# An antibody Fv against small ribosomal subunit protein bS6

The target, bS6 from Onion yellows phytoplasma: MKKYEIMYILRPNLDSKDVKKINDTLQNVFLQAPNQILEQNEIGLKDLAYLIDNHKKGYYNWLMVKADNDAVLEFNRIVKITEEIIRFIFIKDKE

The starting Fv: VH: QLQLQESGPGLVKPSETLTLTCTVSGGSLSSSFIYLVWIRQPPGKGLEWIGHIRYGGSTYYNPSLKSRVTVSVDTSKNQFSLKLNSVAATDTALYYCARLFWFYDLLLQSIWGQGTLVTVSS VL: QSALTQPASVSGSPGQSITISCTGTSSDIGSSDLVSWYQQHPGKAPELMIYKVSLRNSGVSDRFSGSKSGNTASLTISGLQAEDEADYYCSSYTSSGTWVFGGGTKLTVL

Predicted structure:
Amino acid sequence: MKKYEIMYILRPNLDSKDVKKINDTLQNVFLQAPNQILEQNEIGLKDLAYLIDNHKKGYYNWLMVKADNDAVLEFNRIVKITEEIIRFIFIKDKE
Amino acid sequence: QLQLQESGPGLVKPSETLTLTCTVSGGSLSSSFIYLVWIRQPPGKGLEWIGHIRYGGSTYYNPSLKSRVTVSVDTSKNQFSLKLNSVAATDTALYYCARLFWFYDLLLQSIWGQGTLVTVSS
Amino acid sequence: QSALTQPASVSGSPGQSITISCTGTSSDIGSSDLVSWYQQHPGKAPELMIYKVSLRNSGVSDRFSGSKSGNTASLTISGLQAEDEADYYCSSYTSSGTWVFGGGTKLTVL
């Protein structure tokens, strides 16, 4: 069990229902014991510092989780097949 | 919803120590990207950064206040605090706390409290 | 005295464009991309409008744009509206971990 901070960015022009579906799907990975969501932050639509997949804006989401290796692998699997996600970053906390 | 609330005395005597506490609800203090900040605004004047603390406990202070100021965090209460020693009338101001989400060089969120007025008077 | 210099006031009519300047040193502005702009309405806390020179915060209208040239950062508000009347502060976060503010600019919409 390790602590991770995850930033994932959705493409712009998604309605709130689509955003909710994607966020629920990703968060559900960490709702099964022994995993835990420590904090979630739907940061919202922002200008991007540079174009990502030809987009000028991105919808930023952040999670802080306690997760085992299986949950991390499953999260990565889902991200890879979710075309609405234009960028993600996994940061392992020292603790 | 993430919210910040300042608390502390509204009146402090000269030469005494001002202590303010900021309570954070709906968000943690332990993220690698969180900056916990104190800013003040004297009546009718501009904004002045006092100091801040970031992940890992590093503290940074305004050089003009550095000898008198301490910022600290209490993660068990989800609070952070400002201590300003030896106050004078020029320390009378509206005091704000803020929680910044600074992801590398991107200031993605800047959430401020409503402010608390502190008057230094005998 | 403020580390960053802003004009004390700027005015414009509805529909016009105005620009607020923010001048500092090369270390504060010239070589720093960590320049932000805040809007403060009377009786309220400052709100972040622009960060990293030109990136808009969530919910900020495209009428607000930021730029930098040399040691001067600029906030431009196009299509001026009555609700834009407020105090505006620039800030810069330096590499030494210090956070400096401009003296503020009162924008009046005539």

The site is a face of β-strands with adjoining loops. Hydrophobic target residues such as Met7, Ile43, Trp62 and Ile91 lie alongside charged ones such as Glu5, Glu39, Lys46 and Asp47. The starting Fv meets them through CDR-H1, CDR-H3 and CDR-L2.

Binder residues are marked HC (heavy chain) or LC (light chain), and unmarked residues belong to the target. Numbering is sequential along each chain. All structures and binding outcomes here are computed, not measured.

## Design 1

HC Ser32Arg + HC Tyr104Glu yields a binder predicted to grip the target more firmly than the starting Fv. In CDR-H1, HC Ser32 hydrogen-bonds to Glu5. The longer, positive arginine keeps the backbone bond, forms salt bridges with Glu5 and Asp93, and rests against Ile91. In CDR-H3, HC Glu104 trades the tyrosine's Ile91 contact for a salt bridge with Arg87.

Complementary charge plausibly explains the gain, even though LC Arg56 loses its bonds to Asp47. Both swaps enter the working design, the best so far.

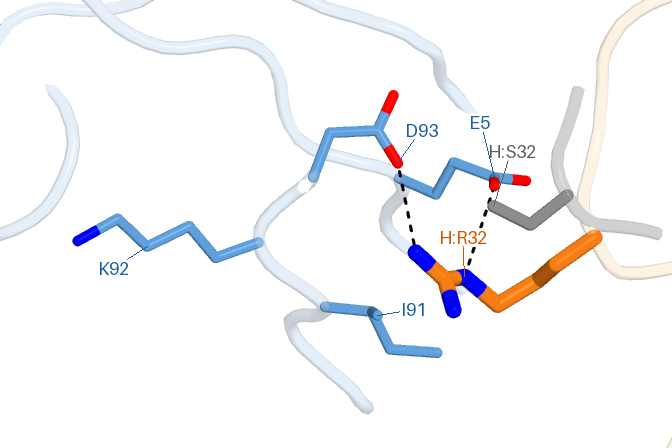
HC Ser32Arg beside Glu5, Ile91 and Asp93, with the old side chain gray, the new one orange and target residues blue. In every panel, a dashed line is a polar contact in that particular model; the text follows the consensus of the predictions, so the two can differ.

## Design 2

For this binder, HC Leu108Phe + LC Ser58Ile is predicted to hinder binding severely. In CDR-H3, phenylalanine touches Ile43, Lys46 and Tyr60 as leucine does, but the backbone hydrogen bond to Lys46 disappears. In CDR-L2, isoleucine lacks serine's hydroxyl and forfeits hydrogen bonds to Lys46 and the Leu45 backbone. HC Gln109 also releases Asn41 and Ile43. Added bulk apparently cannot replace these polar links, and neither swap is kept.

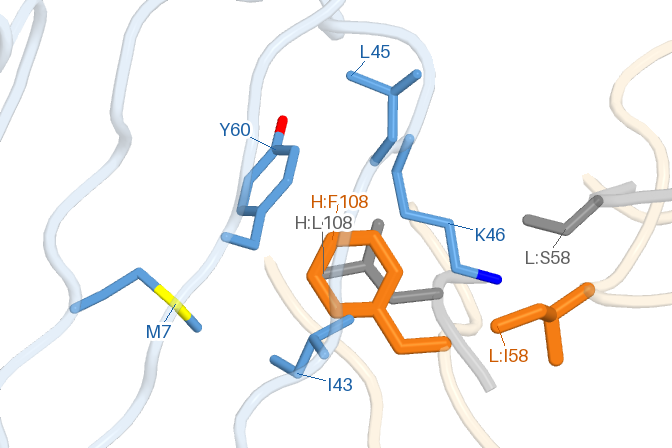
HC Leu108Phe + LC Ser58Ile among Ile43, Leu45, Lys46 and Tyr60.

## Design 3

The HC Ile34Leu + HC Arg54Lys mutant is expected to bind more avidly than the working design. These positions, in CDR-H1 and CDR-H2 respectively, make no lasting contact with the target before or after. HC Arg32 gains packing against Glu5, but the contacts do not really explain the improvement. Both swaps are carried forward.

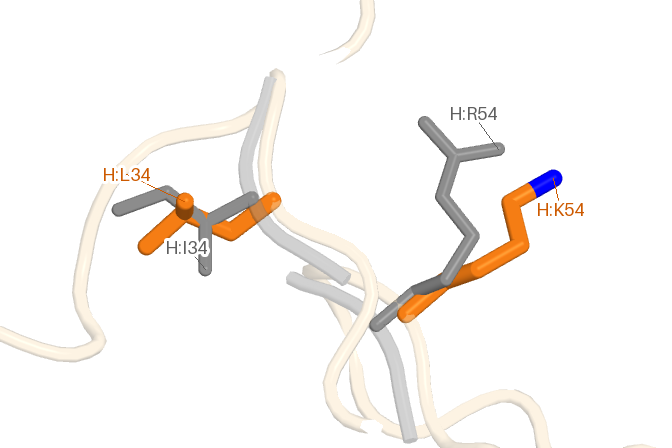
HC Ile34Leu + HC Arg54Lys, with no target residue near enough to draw.

## Design 4

Under HC Leu106Tyr + HC Gln109Trp, both in CDR-H3, predicted affinity falls sharply. HC Leu106 covers Leu48 and Ala49, whereas tyrosine reaches only Ala49. Tryptophan leans on Asn41 but gives up glutamine's hydrogen bond there and its contact with Ile43. The salt bridge from HC Arg32 to Glu5 also breaks, suggesting that the larger rings disturb the wider fit. The pair is dropped.

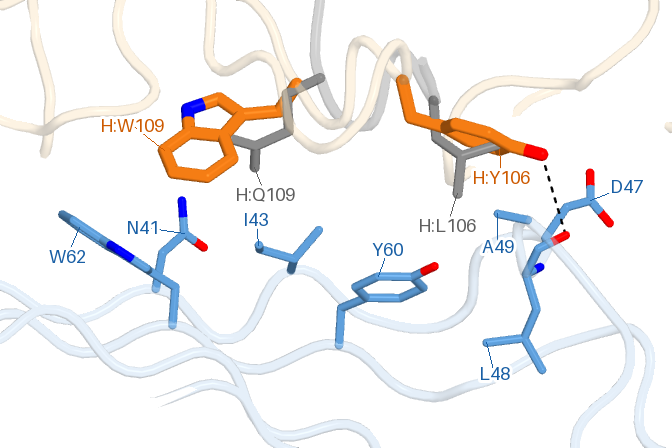
HC Leu106Tyr + HC Gln109Trp near Asn41, Ile43, Leu48 and Ala49.

## Design 5

Against the working design, HC Ser28Arg + LC Arg56Tyr likely ties on modelled binding. In CDR-H1, arginine keeps the backbone bond to Glu39 and replaces serine's other hydrogen bond with packing. No salt bridge forms despite the opposite charges. In CDR-L2, either side chain only grazes Asp47. The working design stands.

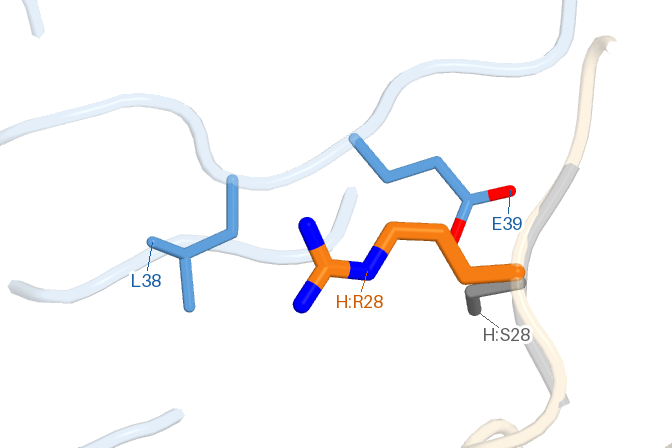
HC Ser28Arg beside Leu38 and Glu39.

## Design 6

Variant LC Lys52Met + LC Asn57Tyr has far lower predicted affinity than the working design. Both CDR-L2 positions are marginal here: methionine loses lysine's faint contact with Ala49, and tyrosine, like asparagine, just brushes Lys46. These small changes do not explain so large a fall. The cost may be indirect, since LC Leu55 leaves Asp47, LC Ser58 loses its bond to Leu45, and HC Ser28 loses its backbone bond to Glu39. Neither swap stays.

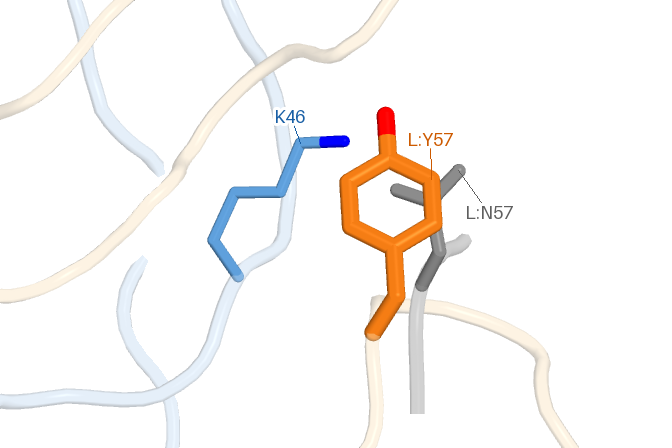
LC Asn57Tyr next to Lys46.

## Design 7

HC Glu104Tyr + HC Leu108Gln yields a binder predicted to grip far less firmly than the working design. Restoring tyrosine exchanges the Arg87 salt bridge for contact with Ile89 and Ile91. Polar glutamine abandons leucine's seat on Ile43, Lys46 and Tyr60, backbone bond included. The Fv shifts on the target and CDR-H1 sheds contacts, probably because CDR-H3 has lost these anchors. The pair is discarded.

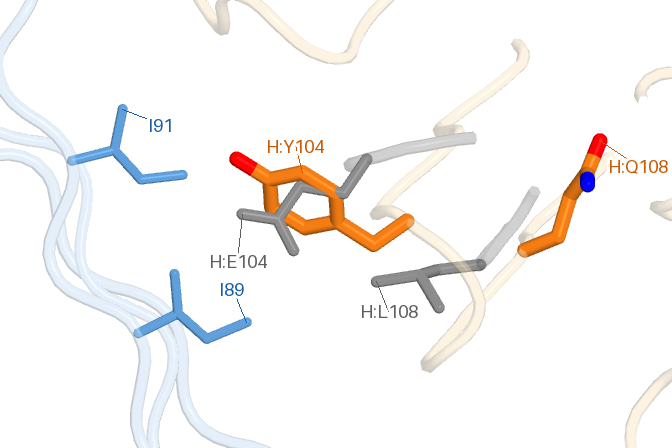
HC Glu104Tyr + HC Leu108Gln with Ile89 and Ile91, the old binder overlaid on the new pose.

## Design 8

For this binder, HC Arg32Tyr + HC Phe103Tyr greatly hinders computed binding. HC Tyr32 retains the backbone bond to Glu5 and the Ile91 contact but, being neutral, forms neither salt bridge. In CDR-H3, HC Tyr103 preserves the ring's contacts with Met7, Tyr60 and Ile89 and adds a hydrogen bond to Arg87. Lost charge seems the likelier cause, though a hydroxyl in hydrophobic surroundings may also cost something. Both swaps are set aside.

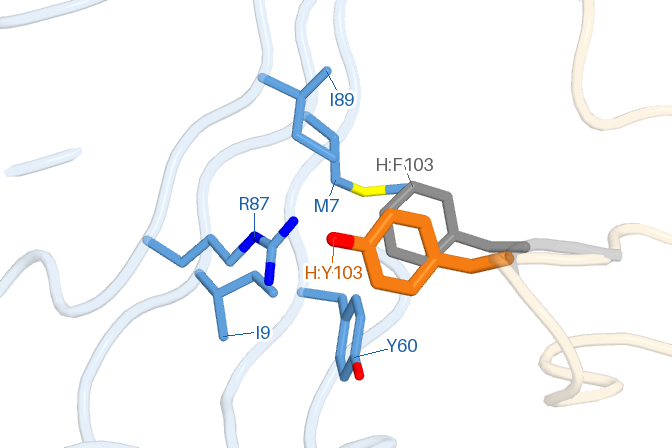
HC Phe103Tyr among Met7, Tyr60, Arg87 and Ile89.

## Design 9

The HC Gly27Leu + HC Arg32Pro mutant is expected to bind much less avidly than the working design. In CDR-H1, leucine merely skims Glu39 and Asn41, adding little over glycine. Proline has neither a charge nor a backbone NH, and arginine's network with Glu5, Ile91 and Asp93 shrinks to a faint touch on Glu5. Both swaps may also constrain the loop, and neither is retained.

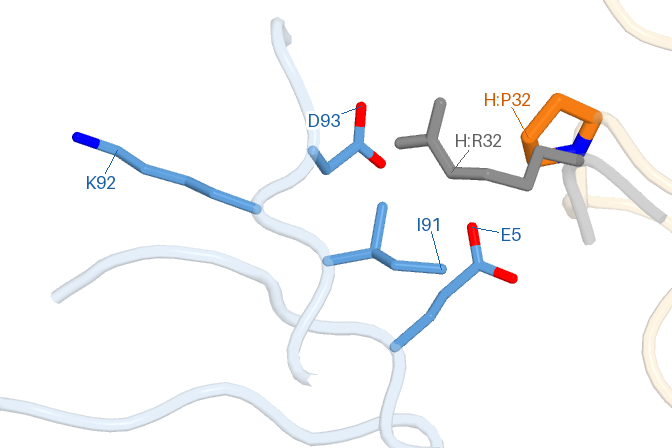
HC Arg32Pro near Glu5, Ile91 and Asp93.

## Design 10

Under HC Ser28Ile + HC Phe33Tyr, both in CDR-H1, predicted affinity goes up. Isoleucine sacrifices serine's side-chain bond to Glu39 but keeps the backbone bond and nestles against Leu38, Glu39, Trp62 and Met64. Tyrosine maintains phenylalanine's contact with Trp62 and extends to Glu5, while HC Arg32 loses its backbone bond and packing there. Covering the largely hydrophobic patch is a plausible benefit, although the swaps are not tested separately. Both join the working design.

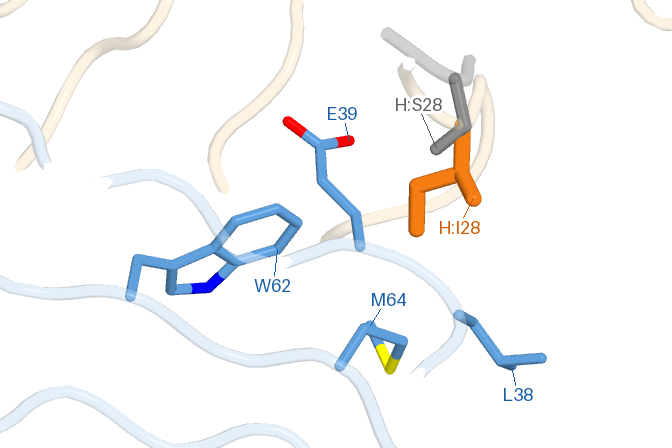
HC Ser28Ile against Leu38, Glu39, Trp62 and Met64.

## Design 11

Against the working design, HC Arg99Lys + LC Tyr51Phe likely loses on modelled binding. In CDR-H3, lysine keeps arginine's charge but not its salt bridge with Glu39, perhaps for lack of reach. In the LC framework, removing the tyrosine hydroxyl removes a hydrogen bond to Asp47. CDR-H1 contacts also rearrange, with HC Ile28 leaving Leu38 and Glu39. The working design is unchanged.

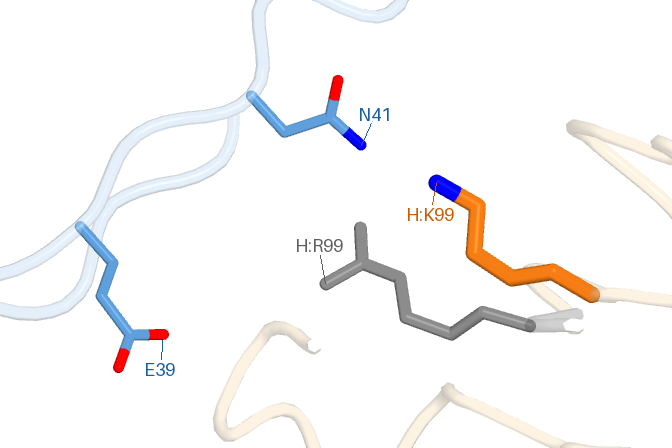
HC Arg99Lys near Glu39 and Asn41.

## Design 12

Variant LC Leu55Phe + LC Asn57Asp has a predicted affinity similar to that of the working design. In CDR-L2, phenylalanine lies against Asp47 just as leucine does, and aspartate turns a hydrogen bond with Lys46 into a salt bridge. The cost of stripping water from the charges may offset their attraction. The pair is not adopted.

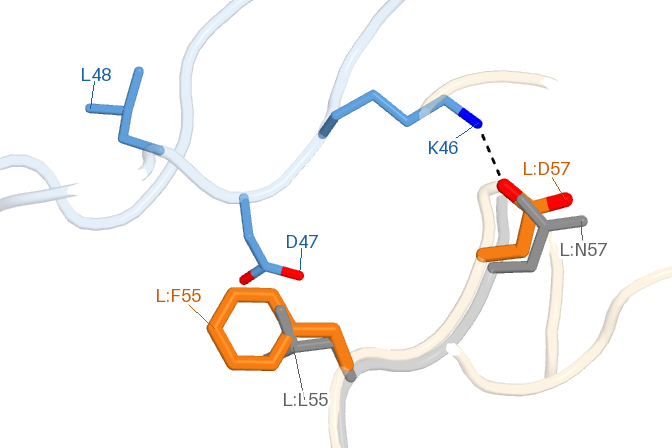
LC Leu55Phe + LC Asn57Asp beside Lys46, Asp47 and Leu48.

## Design 13

HC Ile28Lys + HC Ser31Trp yields a binder predicted to grip much less firmly than the working design. Lysine keeps only the packing against Glu39, losing the backbone bond and the hydrophobic patch. Further along CDR-H1, tryptophan exchanges serine's hydrogen bond to Glu5 for one to Glu39 and spreads onto Gln40 and Asn41. HC Arg99 loses its salt bridge and HC Tyr33 leaves Trp62, so the new contacts seem to come at the expense of better ones. Neither swap is kept.

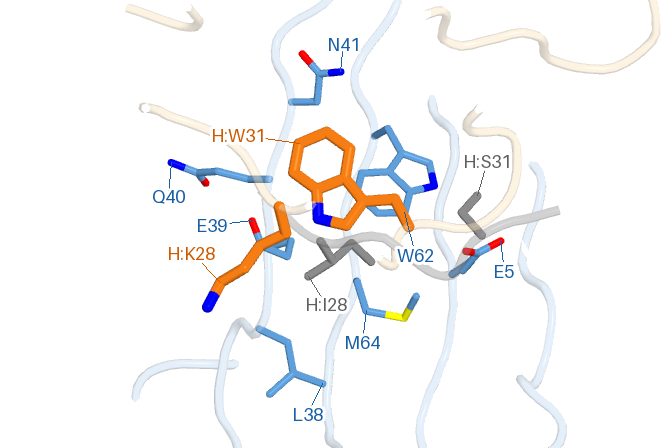
HC Ile28Lys + HC Ser31Trp among Glu5, Leu38, Glu39, Asn41 and Trp62.

## Design 14

For this binder, HC Arg32Lys + HC Tyr33Met is predicted to hinder binding badly. Although still positive, lysine makes only a backbone bond to Glu5, without the salt bridges or Ile91 contact. Arginine's broad guanidinium group may be what spans Glu5 and Asp93. Methionine holds Trp62 but loses tyrosine's contact with Glu5. The pair is dropped.

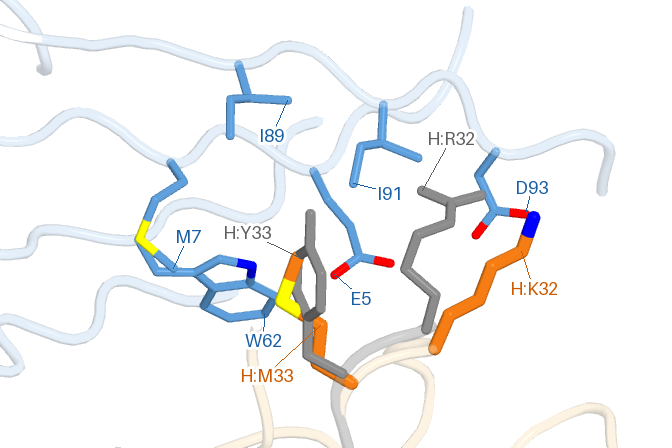
HC Arg32Lys + HC Tyr33Met near Glu5, Trp62, Ile91 and Asp93.

## Design 15

The HC Ser30Arg + HC Leu106Phe mutant is expected to bind less avidly than the working design. In CDR-H1, serine scarcely reaches Met64, while arginine forms a salt bridge with the terminal Glu95. Phenylalanine covers Leu48 and Ala49 as leucine does. The contacts leave the decline unexplained, and neither swap is carried forward.

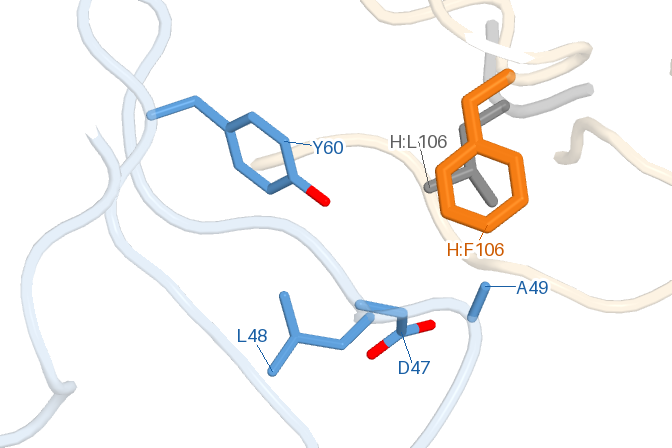
HC Leu106Phe beside Leu48, Ala49 and Tyr60.

## What the target wants

Design 10 is the best overall, with a confidently modelled interface and far better predicted binding than the start. It carries HC Ser28Ile + HC Ser32Arg + HC Phe33Tyr + HC Ile34Leu + HC Arg54Lys + HC Tyr104Glu.

Its sequence: VH: QLQLQESGPGLVKPSETLTLTCTVSGGILSSRYLYLVWIRQPPGKGLEWIGHIKYGGSTYYNPSLKSRVTVSVDTSKNQFSLKLNSVAATDTALYYCARLFWFEDLLLQSIWGQGTLVTVSS VL: QSALTQPASVSGSPGQSITISCTGTSSDIGSSDLVSWYQQHPGKAPELMIYKVSLRNSGVSDRFSGSKSGNTASLTISGLQAEDEADYYCSSYTSSGTWVFGGGTKLTVL

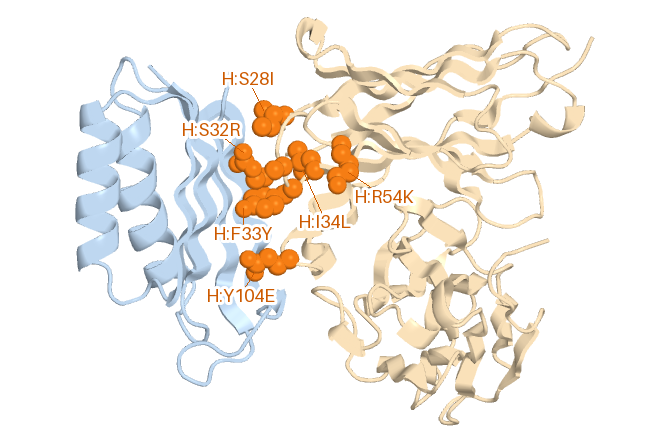
The final complex, with the target pale blue, the binder pale orange and side chains that differ from the start as orange spheres.

Because the swaps come in pairs, preferences at single positions are inferences. The predictions favor aromatic rings on the sheet, with HC Tyr33, HC Phe101 and HC Phe103 together covering Met7, Trp62 and Ile89. Around them they favor branched aliphatic side chains: HC Ile28 at Leu38 and Met64, HC Leu106 at Leu48 and Ala49, and HC Leu108 at Ile43 and Tyr60.

They also favor matched charges, with HC Arg32 facing Glu5 and Asp93, HC Arg99 facing Glu39, and HC Glu104 facing Arg87. Hydrogen-bonding side chains at HC Gln109, LC Tyr51 and LC Ser58 complete the interface. The predictions argue against replacing either bridging arginine, even with lysine, against removing those hydrogen-bonding groups, and against exchanging the contacting CDR-H3 leucines for aromatic or polar residues.